# A minibinder against a Pseudomonadota acyl-CoA thioester hydrolase

The binder covered a surface of this acyl-CoA thioester hydrolase that ran from a helical edge, across neighboring strands, to an adjoining loop. It was a 63-residue design with two helices joined by an acidic loop. All structures and binding effects described here were computed, and none was measured.

Target sequence: MTSAVIFETASAIHIKRITVDVDSIDIHQHVNNQEYLRWMQDIAIEHSSLQGWPMERYLETGASWYVKSHFIEYLKPATLGDTLIVGTWVAAMGERNSPRRTLFLHADTHQIVARAETQWIFVSLRNGRPLAIPDAVRQAFVIIDAEDAALAAIRQQAKG

Starting binder: SLRELLRELLREFFRLFQKWVYNRAEEIGFDDYDDDDGSDETNKLKAEVNEARKKILEVAKQL

This is the structural model for those sequences.
Amino acid sequence: MTSAVIFETASAIHIKRITVDVDSIDIHQHVNNQEYLRWMQDIAIEHSSLQGWPMERYLETGASWYVKSHFIEYLKPATLGDTLIVGTWVAAMGERNSPRRTLFLHADTHQIVARAETQWIFVSLRNGRPLAIPDAVRQAFVIIDAEDAALAAIRQQAKG
Amino acid sequence: SLRELLRELLREFFRLFQKWVYNRAEEIGFDDYDDDDGSDETNKLKAEVNEARKKILEVAKQL
């Protein structure tokens, strides 16, 4: 992967670190599976904001994003005190839907702890129906359709 | 702070919005149709969504 491709891919991905605290732990002392959903939603909103589309901008246009589905795969447990590197990116944009992918890596090993995909539907606030995604929104996000390219970029940025 | 207030308003908006759209889709399907003939519960959710939107836009103007 060339330096230019790595740079473009890295700029398309929003990455943050999350430290697992007591509020995120279930009775088995592993991260509560519901916390991954909360983290996924939060990081998606942050990514959109960084790209110039904070949630209030969507609301000004009379629309918002509806979560139609989550697919989540839990590959390794995370426990109290672990630090996770979370990367999220837009995998595609259809007429009215946009799949978003998220990877959770253990900060020490860079191994995948969880991987996910969320189907977002663009919806009118007037009537609750799907709307076509505006060109200005489409242009705000760089699409990465290959998870292995995204994973490589996340691991590269995590070392930096 | 206003930013913390905005974050909490957005979380509440998103929660209400998810419920509203889910109820509408269950009642009349996702694809087509009008909309304002929802159940009392769904119409109440729409009103709450609209109220939450107004609060968010007001706070955002002050940032």

The target's helical edge carried M55, E56, L59 and E60, its strands included S64 to K68, W120, I121 and V123, and its loop ran from L125 to P130. Each design made one mutation in the current lead, initially the starting binder, and was compared with that lead.

## Helix 1 at the target's helical edge

The first design, L10K, replaced a leucine in binder helix 1 that rested against the target's M55. Predicted binding was stronger, and this design became the current lead. The lysine still touched M55 and added a salt bridge to the target's E56, probably because its long hydrocarbon stem could stand in for leucine while its charged tip reached the acid. Elsewhere, binder F13 picked up M55 and binder L57 picked up E56, while binder D35 lost touch with the target's N127.

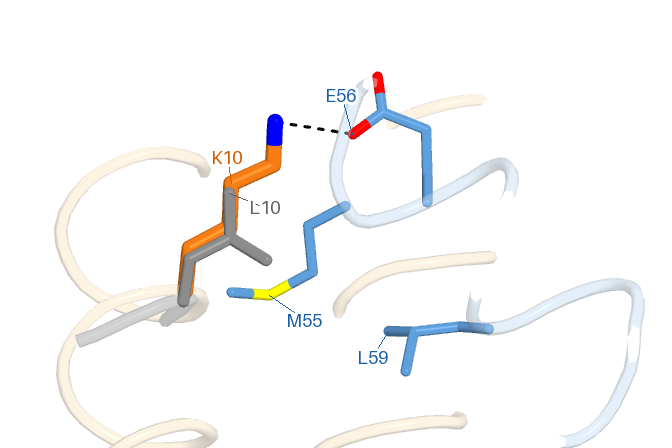
Position 10 in L10K beside the target's M55, E56 and L59, with the old side chain in gray, the new one in orange and target residues in blue. In every panel, a dashed line is a polar contact in that particular model; a bond that most other predictions lack is treated as absent in the text.

One turn along the helix, F13H changed a ring that lay among the target's M55, L59, S64 and L125. The mutation was predicted to impair binding severely, and the binder could no longer be placed with confidence. Histidine is smaller and more polar than phenylalanine, so it probably suited this largely hydrophobic patch poorly.

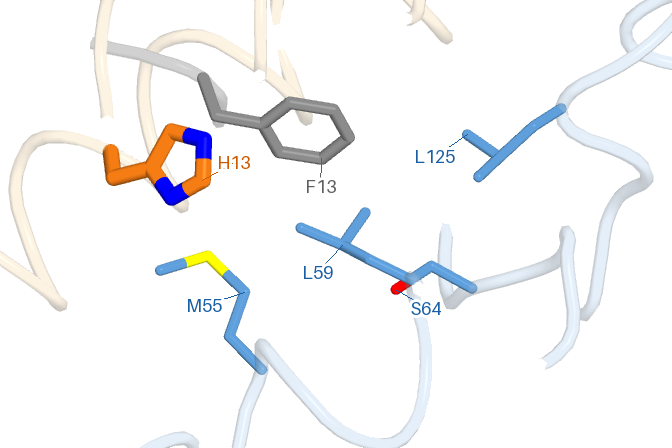
F13H with the target's M55, L59, S64 and L125.

## The strand face and its flanks

F30Y added a hydroxyl to a ring in the binder's loop that contacted the target's Y66, I121 and P130. Predicted binding was about the same, and the lead kept phenylalanine. The tyrosine made no consistent target contact, and binder R24 lost its hydrogen bond to the backbone of the target's N127. The contacts did not explain why these losses cost so little.

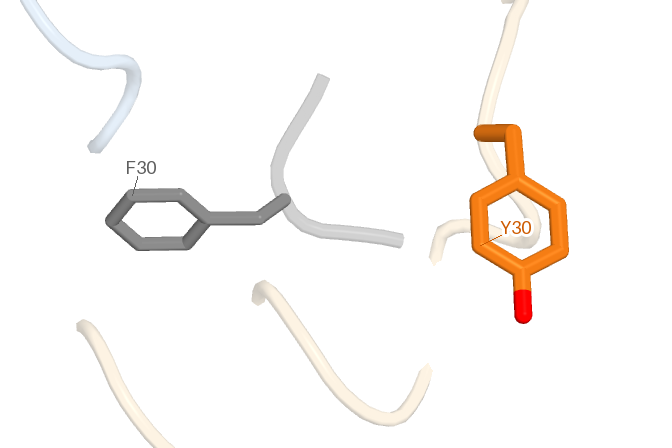
F30Y, with the old binder laid onto the new pose and no target residue near enough to draw.

In helix 1, F17I altered a side chain that spanned the target's S64, W65, Y66, V123 and L125. This was expected to reduce affinity. Isoleucine only grazed the same residues, which suggested that a short side chain branched near the backbone lacked the reach to settle against the strands.

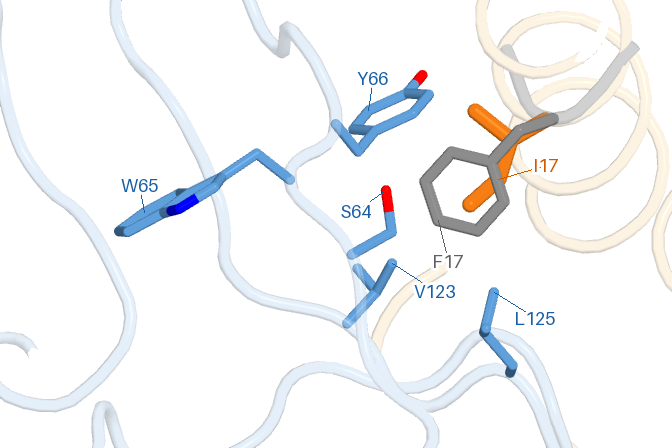
F17I with the target's S64, W65, Y66, V123 and L125.

F30L put a branched aliphatic side chain in place of the loop ring that touched the target's Y66, I121 and P130. Predicted binding was much weaker, and no reliable pose emerged. Since tyrosine had been tolerated without steady contacts, lost packing alone was an incomplete explanation. Leucine's shape may have disturbed how the loop sat.

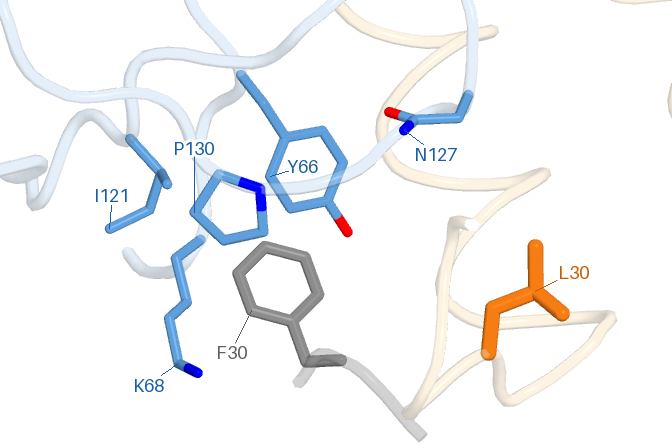
F30L laid onto the earlier design's pose, with the target's Y66, K68, I121, N127 and P130.

In binder helix 2, I56E replaced an isoleucine that leaned on the target's L59. The change was computed to be strongly unfavorable. The glutamate found no stable partner, binder F13 lost the target's S64 and L125, and binder F17 lost Y66. Binder Y33 gained packing on P130 and a hydrogen bond to the backbone of G128, without making up the difference. A charge beside the target's leucine probably removed a hydrophobic support and shifted the whole binder.

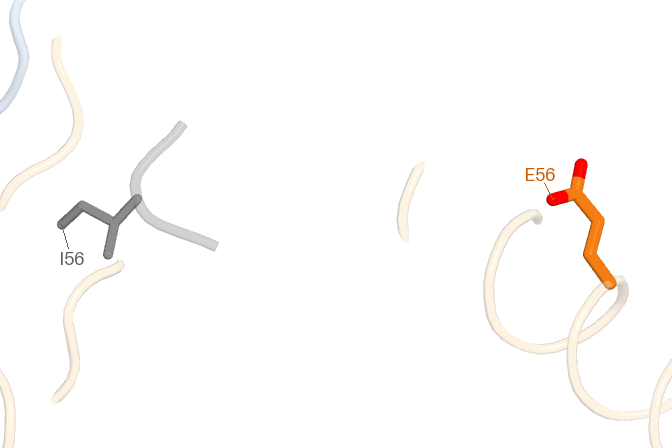
I56E, with the old binder laid onto the new pose and no target residue near enough to draw.

F30M offered a flexible, unbranched replacement for the loop phenylalanine that met the target's Y66, I121 and P130. Expected affinity hardly changed, and the mutation was not carried forward. Methionine kept only the P130 contact. Its flexibility may have let it fit the loop in a way that leucine could not.

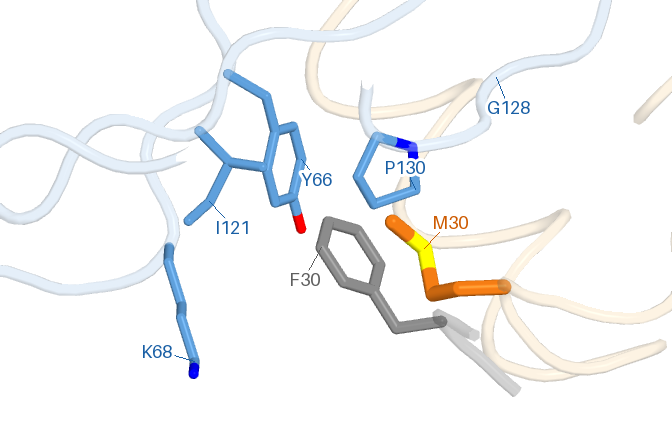
F30M with the target's Y66, K68, I121, G128 and P130.

F14M made the same substitution in helix 1, where the ring sat against the target's Q41 and W120. Here methionine was predicted to impair binding greatly, leaving the binder's placement uncertain. A plausible reading was that the tryptophan and the glutamine's flat amide needed a broad, rigid partner, which a thin, mobile chain could not provide.

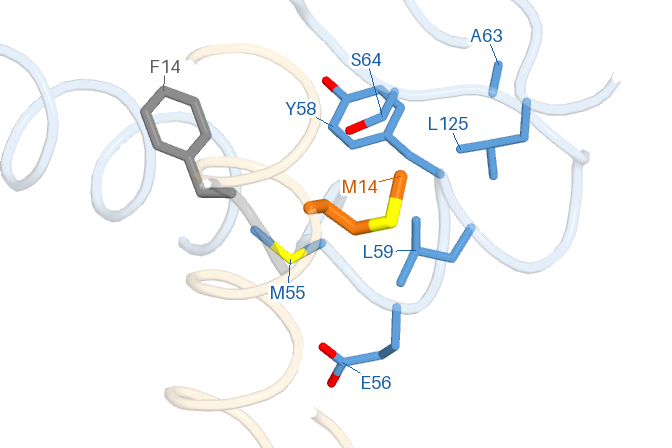
F14M laid onto the earlier design's pose, with target residues including M55, Y58, L59, S64 and L125.

## Side chains across the helical edge, strands and target loop

K10R exchanged one basic residue for another where binder K10 touched the target's M55 and paired with E56. The swap was computed to be neutral, so lysine stayed. Arginine preserved both interactions, suggesting that a long stem ending in a positive charge mattered more than the exact charged group.

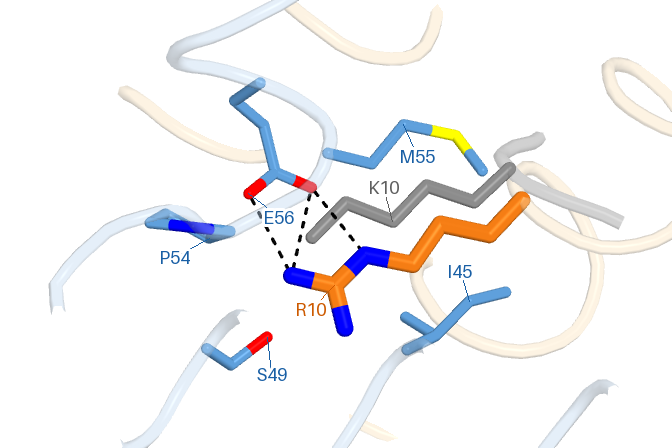
K10R with the target's I45, S49, P54, M55 and E56.

F17M replaced the helix 1 ring that covered the target's S64, W65, Y66, V123 and L125. Predicted binding stayed about level, and the lead was unchanged. Methionine retained only Y66, and binder F30 lost Y66 and I121. Unlike isoleucine, it may have been long enough to press firmly on the tyrosine, although the contacts did not fully account for the tolerance.

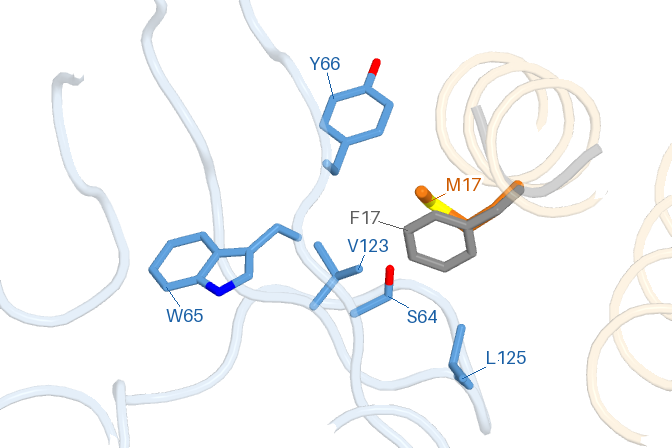
F17M with the target's S64, W65, Y66, V123 and L125.

K46A shortened a helix 2 lysine that hydrogen-bonded to the backbone of the target's R126. Little effect on affinity was expected, and the lead kept its lysine. Alanine made no lasting target contact, while binder V21 gained the target's V123 and binder F30 lost I121. The hydrogen bond was probably worth little, as is common when water can readily replace a flexible polar partner.

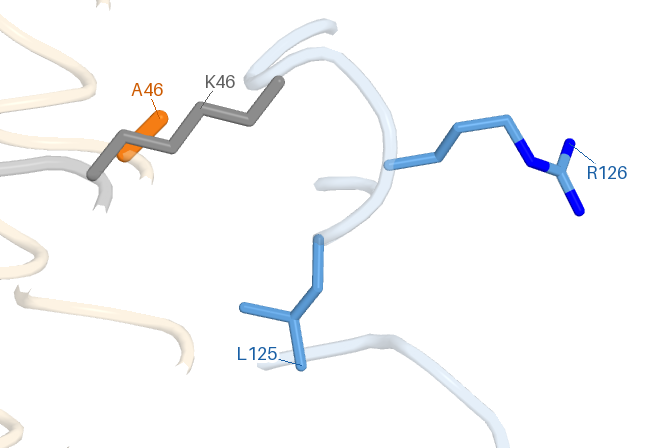
K46A with the target's L125 and R126.

F30I introduced branching close to the backbone at the binder loop position facing the target's Y66, I121 and P130. It was computed to be highly unfavorable, and the complex had no dependable pose. Isoleucine thus behaved like leucine, whereas tyrosine and methionine had been tolerated. The pattern suggested that shape mattered more than hydrophobicity here, with branched aliphatic chains fitting badly.

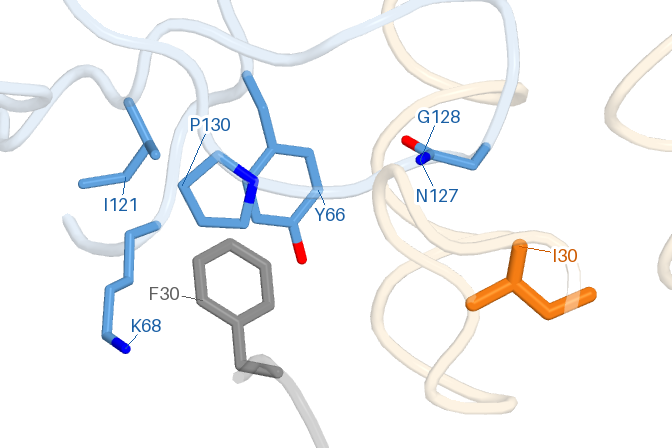
F30I laid onto the earlier design's pose, with target residues including Y66, I121 and P130.

F14L placed leucine where the binder's phenylalanine met the target's Q41 and W120. Predicted binding was far weaker, again without a trustworthy placement. Leucine and methionine are both hydrophobic and both favor helices, so their shared result pointed to a need for the ring's size or flat face.

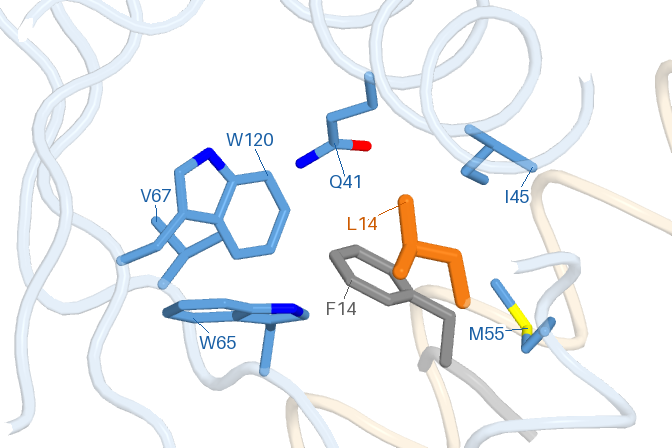
F14L with the target's Q41, I45, M55, W65, V67 and W120.

W20Y reduced the size of a helix 1 aromatic that lay along the target's L125, N127 and G128. It was predicted neither to improve nor to impair binding appreciably, and tryptophan was retained. Tyrosine held N127 and G128 but not L125. Binder V21 gained the target's V123, while binder F17 lost Y66. A smaller ring apparently covered enough of this stretch of the target's loop.

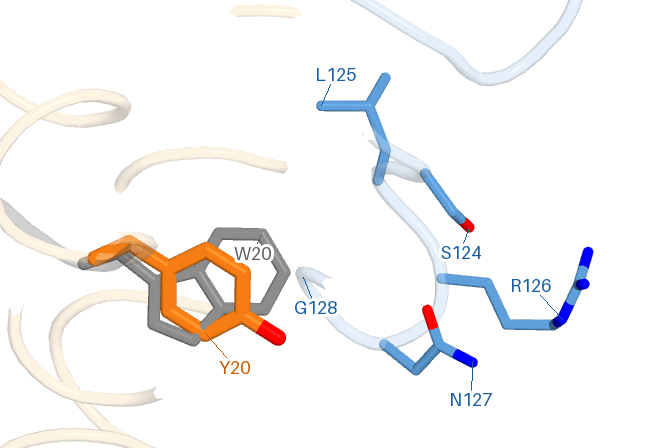
W20Y with the target's S124, L125, R126, N127 and G128.

## The binder's acidic loop and the target's strand backbone

D32G removed a side chain from the binder's loop that only brushed the target's R129. The mutation was expected to enhance affinity, and this design became the current lead, carrying L10K/D32G. Glycine likewise made little contact with R129, but neighboring binder D31 formed a salt bridge with the target's R96, and binder R24 gained packing on G128. The benefit was therefore probably indirect: glycine's backbone freedom, or less crowding of negative charges, may have let the loop present D31 better.

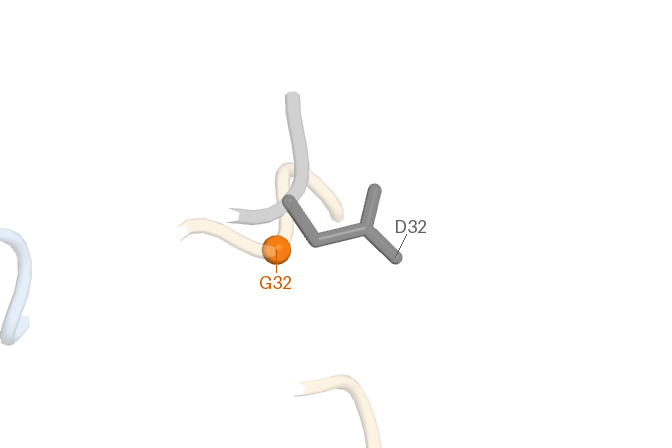
D32G, with no target residue near enough to draw.

Q18N shortened a helix 1 glutamine that touched the target's Y66 and V67 and hydrogen-bonded to the V67 backbone. Predicted binding was weaker, so glutamine remained. Asparagine kept Y66 but lost both the packing and the hydrogen bond at V67. With one methylene fewer, its amide probably could not reach the strand.

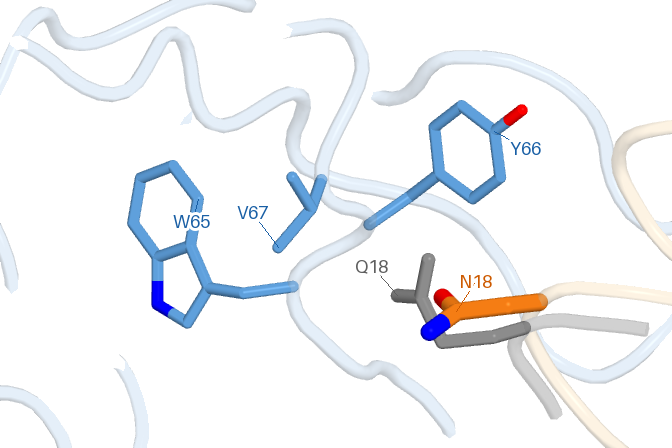
Q18N with the target's W65, Y66 and V67.

## What this target wants from a binder

The best design overall was L10K/D32G, which had stronger predicted binding than the starting binder and a confidently modelled interface.

Final binder: SLRELLRELKREFFRLFQKWVYNRAEEIGFDGYDDDDGSDETNKLKAEVNEARKKILEVAKQL

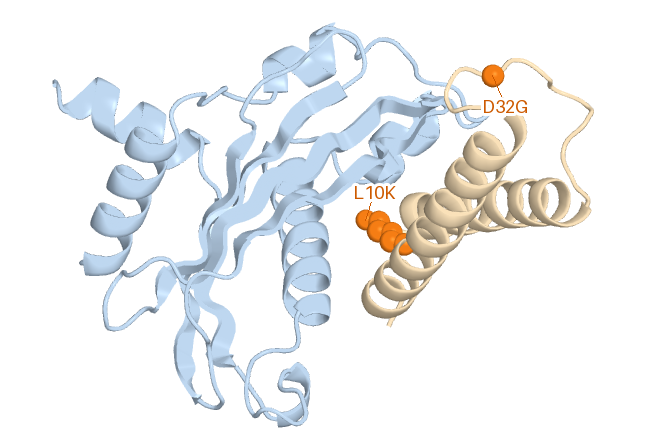
The whole final complex, with the target in pale blue, the binder in pale orange and the positions changed by L10K/D32G as orange spheres.

The predictions favored a hydrophobic core built from binder F13 against the target's M55, L59, S64 and L125, binder F14 against Q41 and W120, and binder I56 against L59. Binder position 17 needed reach toward the strands, which phenylalanine or methionine supplied. Position 18 did better with glutamine, long enough to bond to the backbone of the target's V67.

Around that core, the predictions favored lysine or arginine at binder position 10 to pair with the target's E56, and glycine at position 32, alongside D31 pairing with the target's R96. Binder position 20 accepted tryptophan or tyrosine, position 30 accepted phenylalanine, tyrosine or methionine, and position 46 could do without its lysine. These tolerated swaps were made singly and might not combine.

The predictions argued most strongly against histidine at binder position 13, aliphatic replacements at 14, leucine or isoleucine at 30, and glutamate at 56. Isoleucine at 17 and asparagine at 18 carried smaller but clear predicted costs.